# Side-chain replacements in a minibinder against an SprT-like protein

The target was an SprT-like domain-containing protein from Nitrospirales, and the sequence used may represent one domain of it.

Target sequence: MRGTISQMKYDDFVYTRMMQAKKTKRLETMLRDAIRHFPELHGESISVGYTKRLGEAEIRRLLIRLNPRKLSYYVIGHELTHLVQGLKDRLGDHAIPKGEIACDIWTIARSDLFLDEPPGYLDVGRRVLLNWTSHRNRVRSLCIEAIEKRKIRRTYIQWLTAEIRSSSQ

The starting design was a 74-residue minibinder: MLVIEVIDTENYRVYLHEKFNRDKRKIGYRVTIFRNSGSGDLEELEFLAEIDLDGILDEDKAKYIAKKIASLLE

Predicted complex (target, then binder):
């Protein structure tokens, strides 16, 4: 197996005891794929724990918990984005705002990889939710635009949800 | 979902999470109490209690309540 040196540097996960027992090759592959999109986290020792419930993140422990039976790139990306939210002092102007909705917006904007299911906290409306595959690329474009609009206005989420709904023809 | 606060005492681990309704709107917080055995995995800890703080929307107030609960358990 031959990979680039940058790819090998990005695979630094520490599995908790229960996740070590529960992890699958699929989970490991998805984590490796996802972390490549998070340069902010490179060089960090990220812990991966187990849950039967929703994915979650503990910023102070650099820990995410995942359910291997309900795994998606979106869920992994959302929890990794929470860890990036904890780096606000280091990231300055590139910091990700606090909150679950901002976490969704920045996850969606980050990469096409994280579009395999609709967001859990960003309100995209029922029509978009039920037809996610048809709308996801436009939703991502709007999330990217919303991040830029935030630089000049505080109501960027309100703008975003209105734009998403106006396009659900 | 972000863990808002984790409080460890000698005998208890207390978690604080935001609580959302089915429309994905924040309605409060939830305090979850486990017996502290030192494990990092919630599934390995003994669940003791869950306290819903519906209507509390201020994070600092929710953190204060979680810390007060943790101190009263001792």
């Amino acid at each position: 197996m031959r990979g680039t040196i940058s790819q090998m540097k990005y695979d630094d996960f520490v599995y908790t005891r229960m996740m070590q027992a529960k992890k699958t090759k699929r989970l490991e592959t998805m984590l490796r794929d996802a972390i490549r999109h998070f340069p902010e986290l490179h060089g960090e020792s990220i812990s991966v724990g187990y849950t039967k419930r929703l994915g979650e993140a503990e910023i102070r422990r650099l820990l995410i918990r995942l359910n291997p039976r309900k795994l998606s790139y979106y869920v992994i990306g959302h929890e990794l984005t929470h860890l990036v939210q904890g780096l606000k002092d280091r990231l300055g102007d590139h910091a990700i705002p606090k909150g679950e909705i901002a976490c969704d917006i920045w996850t969606i904007a980050r990469s096409d990889l994280f579009l395999d299911e609709p967001p859990g906290y960003l309100d995209v409306g029922r029509r978009v939710l039920l037809n996610w595959t048809s709308h996801r690329n436009r939703v991502r474009s709007l999330c990217i635009e919303a991040i830029e609009k935030r630089k000049i206005r505080r109501t960027y989420i309100q703008w975003l949800t209105a734009e998403i709904r106006s396009s659900s023809q | 979902m972000l863990v808002i606060e984790v409080i460890d005492t000698e005998n208890y681990r207390v978690y604080l999470h935001e609580k959302f309704n089915r429309d994905k709107r924040k309605i409060g917080y939830r305090v979850t109490i486990f017996r502290n055995s030192g494990s990092g995995d919630l599934e390995e800890l003994e669940f003791l209690a869950e306290i819903d703080l519906d209507g509390i929307l201020d994070e600092d107030k929710a953190k204060y309540i979680a810390k007060k609960i943790a101190s009263l358990l001792e």

The site included a strand around target Glu56 to Glu58, the nearby Arg60, Arg61 and Arg65, a patch around Met18 and Tyr50, and a flank bearing Glu100 and Tyr121. All structures and binding effects described here were computed, and would need to be confirmed by experiment. Each step made one replacement in the current lead, the best design up to that point.

## The loop around binder position 42

The first step, Leu42Ser, replaced a binder leucine that rested against target Arg65. Predicted affinity fell sharply, and the variant could not be placed on the target with confidence. Serine is small and polar, and probably could not cover the arginine's long side chain as leucine had.

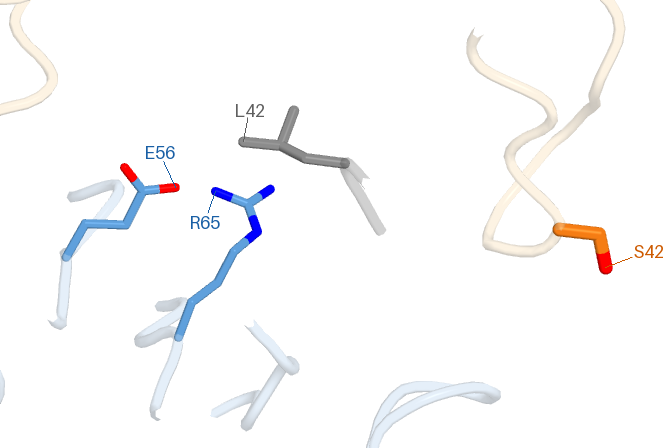
Leu42Ser overlaid on the earlier design's pose near target Glu56 and Arg65, with the old side chain gray, the new one orange and target residues blue. These views use one predicted model apiece and draw its polar contacts as dashes; a bond that most other predictions lack is treated as absent in the text.

In the same loop, Glu44Asp shortened a side chain that formed a salt bridge with target Arg17 and lay against Met18. Predicted affinity held steady, and the starting design remained the lead. Aspartate only grazed those residues, suggesting that the longer reach of glutamate had contributed little.

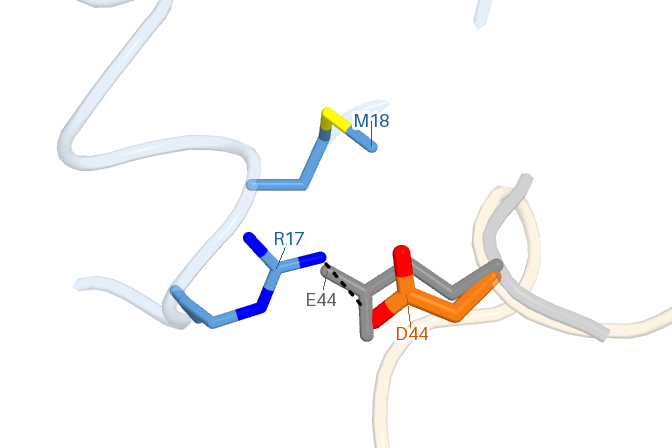
Glu44Asp with target Arg17 and Met18.

## The flank at target Lys98, Glu100 and Tyr121

Phe20Val removed a ring on the binder's second strand that leaned on target Glu100 and Tyr121. The result was a fall in predicted affinity. Valine made no consistent contact with the target, presumably because it was too short to span the gap.

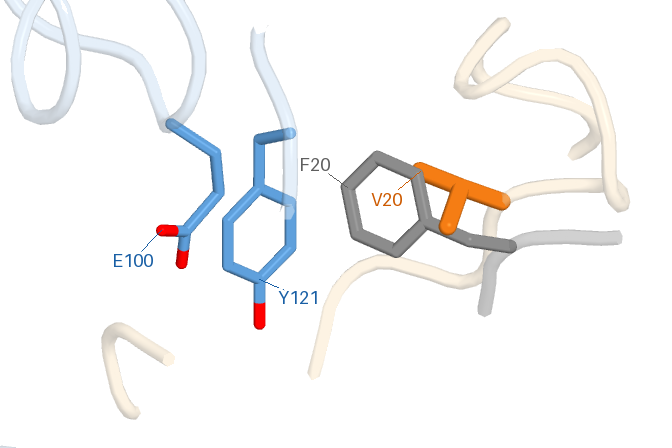
Phe20Val with target Glu100 and Tyr121.

Glu59Gln neutralized a residue in the binder's first helix that paired with target Lys98. Predicted affinity was essentially unchanged. Glutamine kept no lasting hold on the target, while binder Tyr15 gained packing against target Glu58. The salt bridge appeared dispensable, as exposed ones often are.

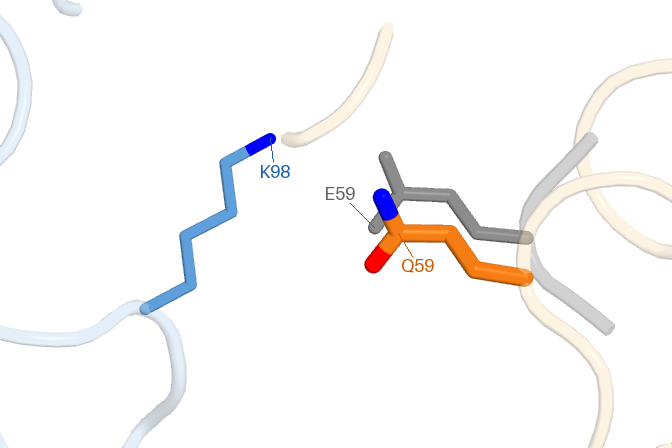
Glu59Gln with target Lys98.

Glu18Lys reversed a charge on the second strand, where the binder's glutamate sat close to the similarly charged target Glu100. A steep fall in predicted affinity followed, with no reliable binding arrangement. The starting contacts did not explain this, since lysine should have relieved a repulsion. It may have met a new one from target Lys98.

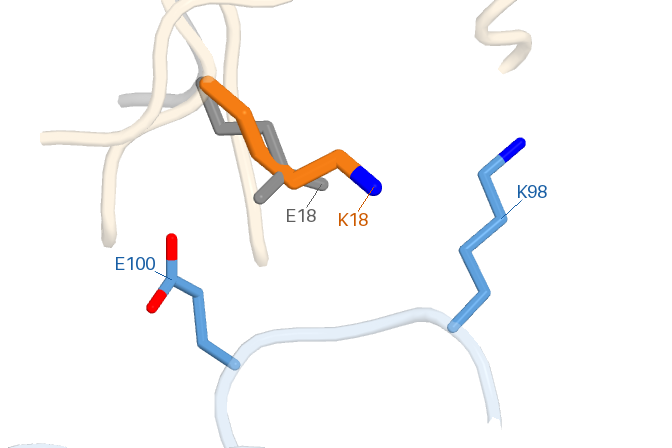
Glu18Lys overlaid on the earlier design's pose, with target Lys98 and Glu100.

## The patch at target Met18, Tyr50 and Lys52

Glu43Arg altered a binder loop residue nestled against target Met18, Tyr50 and Lys52. Here too predicted affinity fell heavily, and the model gave no trustworthy pose. A larger, positively charged side chain beside Lys52 may have caused both crowding and repulsion. The starting design was still the lead.

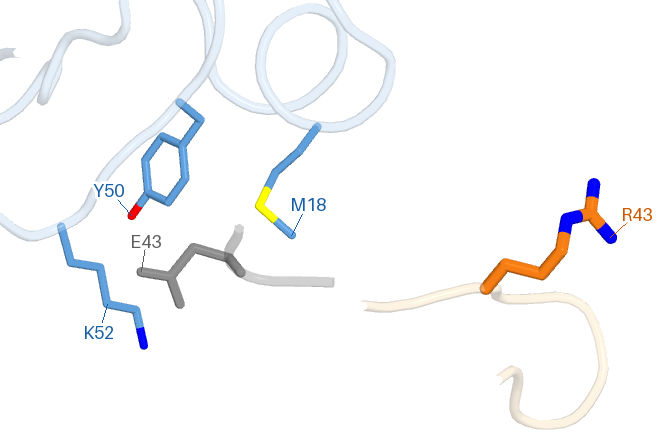
Glu43Arg overlaid on the earlier design's pose, with target Met18, Tyr50 and Lys52.

## The binder's amino terminus and the target strand

Val3Leu enlarged a binder residue that lay along target Glu56, Ala57 and Glu58 and shared a main-chain hydrogen bond with Ala57. Predicted affinity stayed about level, and valine was retained. The binder nevertheless adopted a different pose, with Leu3 against target Asp123, so the similar result did not show that leucine fitted where valine had been.

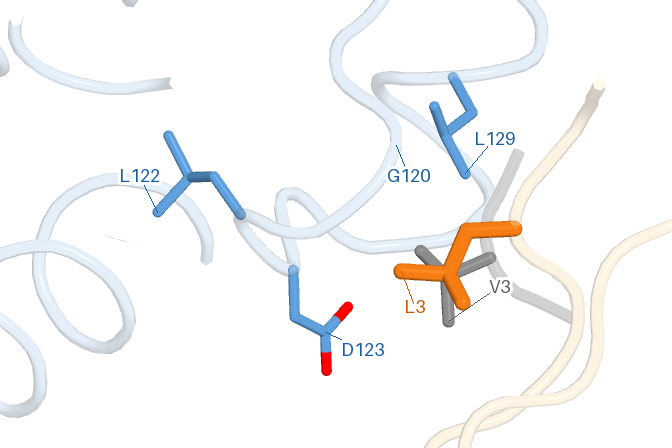
Val3Leu with the old binder overlaid on the new pose, beside target Gly120, Leu122, Asp123 and Leu129.

Val3Phe put an aromatic ring in place of the same valine on the target strand. Predicted affinity rose, and this variant became the current lead. Phe3 kept the main-chain bond to Ala57 and lay against Glu56 and Glu58. Elsewhere, binder Leu2, Tyr15 and Glu59 gained packing on target Ala57, Glu58 and Lys98, respectively, while binder His17 lost its hydrogen bond to Glu56. A flat ring may have covered the glutamates' carbon chains better than either branched side chain.

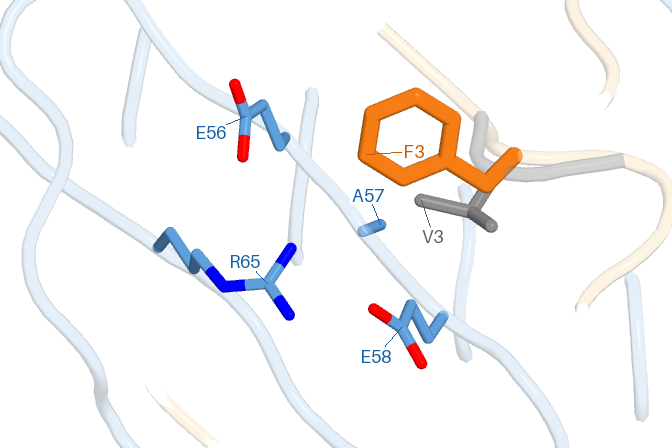
Val3Phe with target Glu56, Ala57, Glu58 and Arg65.

## The rim at target Asp123 and Arg61

Asp23Gly removed a binder loop side chain that only brushed target Asp123. No appreciable change in predicted affinity resulted, and the replacement was not kept. Glycine was just as marginal a contact, consistent with a position outside the main interface.

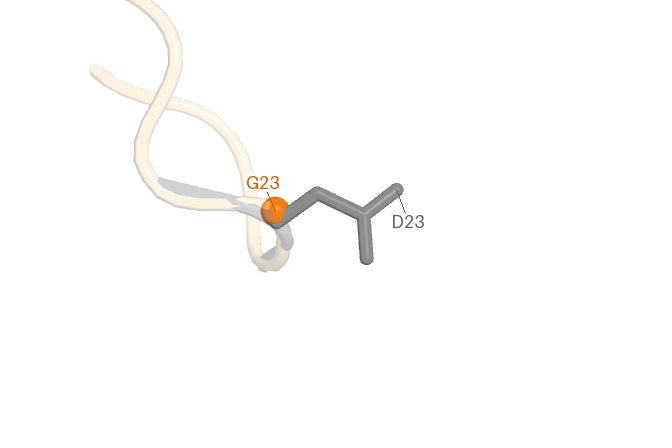
Asp23Gly, with no target residue close enough to be drawn.

Gly40Leu added a side chain to a binder loop position whose backbone was hydrogen-bonded to target Arg65. This raised predicted affinity, and the current lead now carried both Phe3 and Leu40. Leucine preserved the backbone bond and settled against target Thr16 and Arg61, while a salt bridge between binder Glu5 and target Arg60, seen in the starting design, reappeared. The gain probably came from filling space that glycine had left empty.

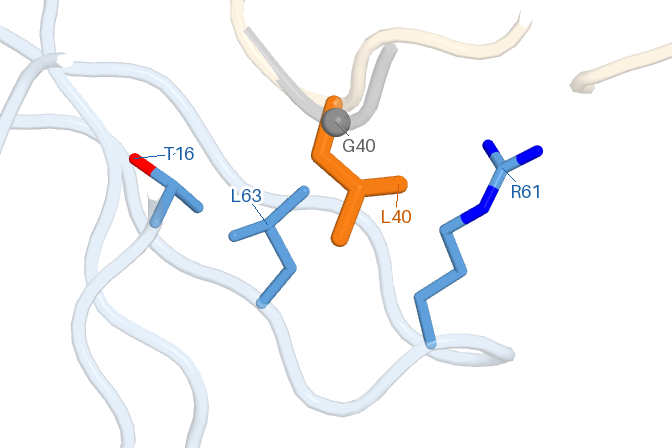
Gly40Leu with target Thr16, Arg61 and Leu63.

On the binder's first strand, Asp8Lys reversed a charge that formed a salt bridge with target Arg61 in the current lead. Predicted affinity barely moved, and Asp8 stayed. Lysine placed a positive charge near Arg61, but binder Glu5 switched its salt bridge from Arg60 to Arg61, which may have compensated. Glu5 also came close to target Glu58, which lost its packing with binder Phe3 and Val6.

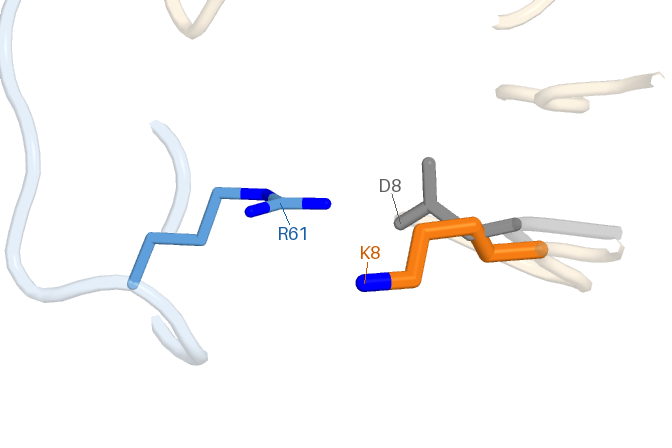
Asp8Lys with target Arg61.

## Packing at target Glu56, Tyr121 and Arg65

Phe3Leu exchanged the binder ring lying on target Glu56 and Glu58 for a branched side chain. Relative to the current lead, predicted affinity fell sharply. As before, Leu3 lay against target Asp123 in a different pose. Leucine had matched the starting design, but it was now compared with a lead of higher predicted affinity. Both steps suggested that it supported the original pose poorly.

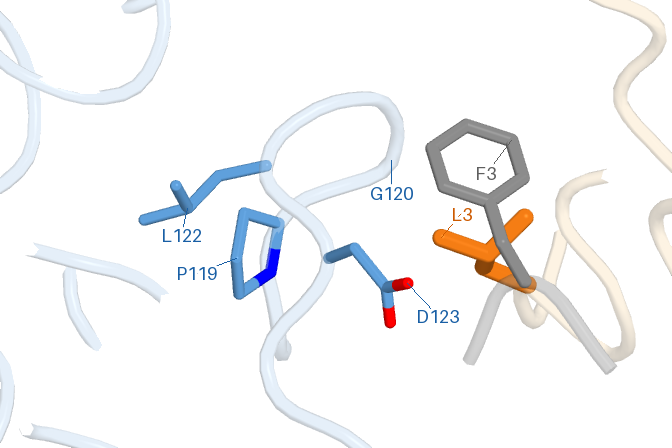
Phe3Leu with the old binder overlaid on the new pose, beside target Pro119, Gly120, Leu122 and Asp123.

Phe20Tyr added a hydroxyl to the binder ring that, in this lead, touched target Glu100, Ile101 and Tyr121. Predicted affinity remained much the same. Tyrosine touched the same residues, so the ring seemed to matter and the hydroxyl to add little.

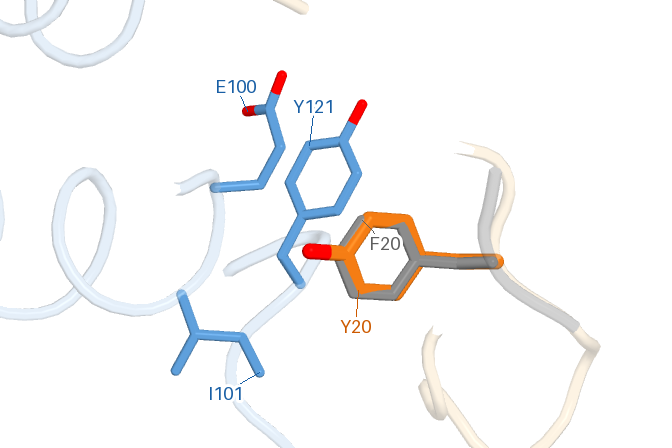
Phe20Tyr with target Glu100, Ile101 and Tyr121.

Leu42Ile moved the branch point of the binder side chain resting on target Arg65. The effect on predicted affinity was negligible. Isoleucine maintained that contact. Together with the serine result, this suggested that nonpolar bulk mattered here more than exact shape.

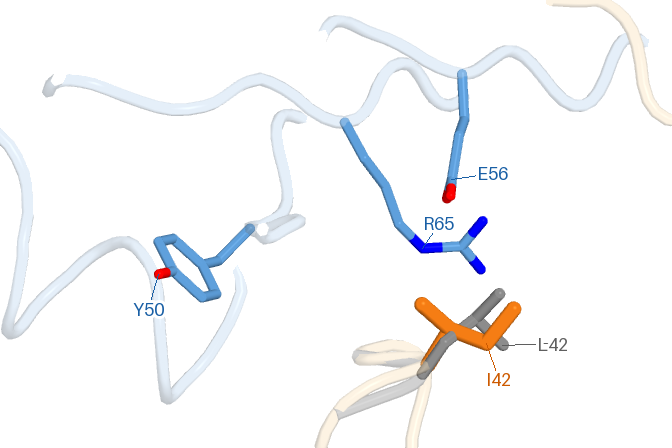
Leu42Ile with target Tyr50, Glu56 and Arg65.

Phe20Trp enlarged the binder ring facing target Glu100, Ile101 and Tyr121. Again predicted affinity neither rose nor fell appreciably, and the lead kept Phe20 and Leu42. Tryptophan preserved the packing, although binder Glu18 and Glu43 lost hydrogen bonds to the target backbone and Glu5 lost its salt bridge with Arg60. The position apparently accepted any of these large rings, whereas valine had fallen short.

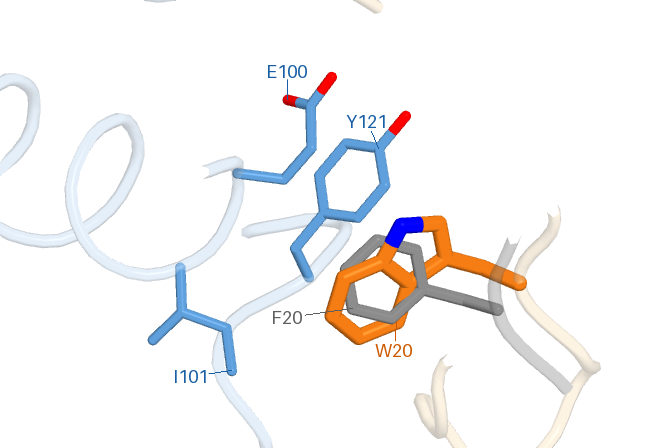
Phe20Trp with target Glu100, Ile101 and Tyr121.

## The polar contacts around target Thr16

Asp41Met replaced a binder loop residue that was hydrogen-bonded to target Thr16 and the backbone of Met18 and Tyr50, and that also pressed against Thr16 and Met18. Predicted affinity fell. Methionine lay against Met18 and Tyr50 but made none of those bonds. Binder Glu43 gave up its packing on Met18 and Tyr50 while gaining a salt bridge with target Arg53, and binder Tyr15 lost its hydrogen bond to Arg65. The compact aspartate had probably anchored the loop in a way that nonpolar contact could not.

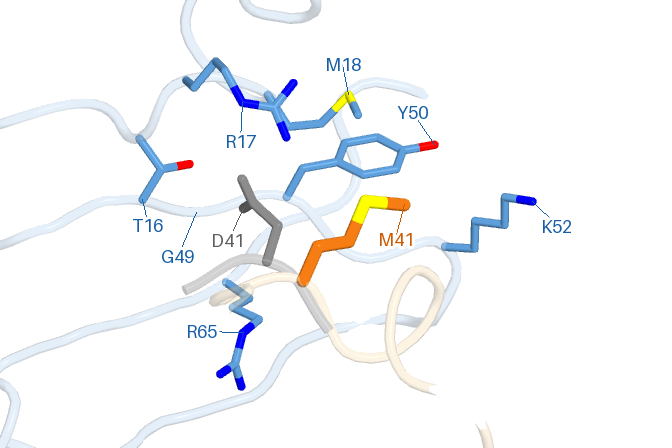
Asp41Met with target Thr16, Arg17, Met18, Gly49, Tyr50, Lys52 and Arg65.

## What the target wanted from a binder

The best design overall carried Val3Phe and Gly40Leu. Its predicted affinity was far above that of the starting design, and its interface was modelled with confidence.

Final sequence: MLFIEVIDTENYRVYLHEKFNRDKRKIGYRVTIFRNSGSLDLEELEFLAEIDLDGILDEDKAKYIAKKIASLLE

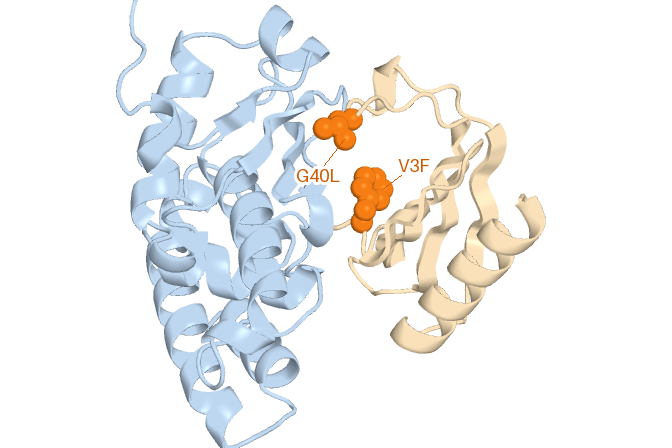
The final complex, with the target pale blue, the binder pale orange and side chains that differ from the start shown as orange spheres.

The predictions favored nonpolar side chains laid against the target's largely polar surface. These were phenylalanine at binder position 3, over target Glu56 and Glu58; a large aromatic at 20, against Glu100, Ile101 and Tyr121; leucine at 40, against Thr16 and Arg61; and leucine or isoleucine at 42, on Arg65. They accompanied main-chain hydrogen bonds from the binder's amino terminus to target Gly55 and Ala57.

The predictions also favored keeping binder Asp41, with its hydrogen bonds around target Thr16, and the glutamates at binder positions 18 and 43. The salt bridges from positions 8, 44 and 59 each appeared expendable, as did the side chain at 23. The choices to avoid were leucine at 3, valine at 20, serine at 42, methionine at 41, and the charge reversals to lysine at 18 and arginine at 43.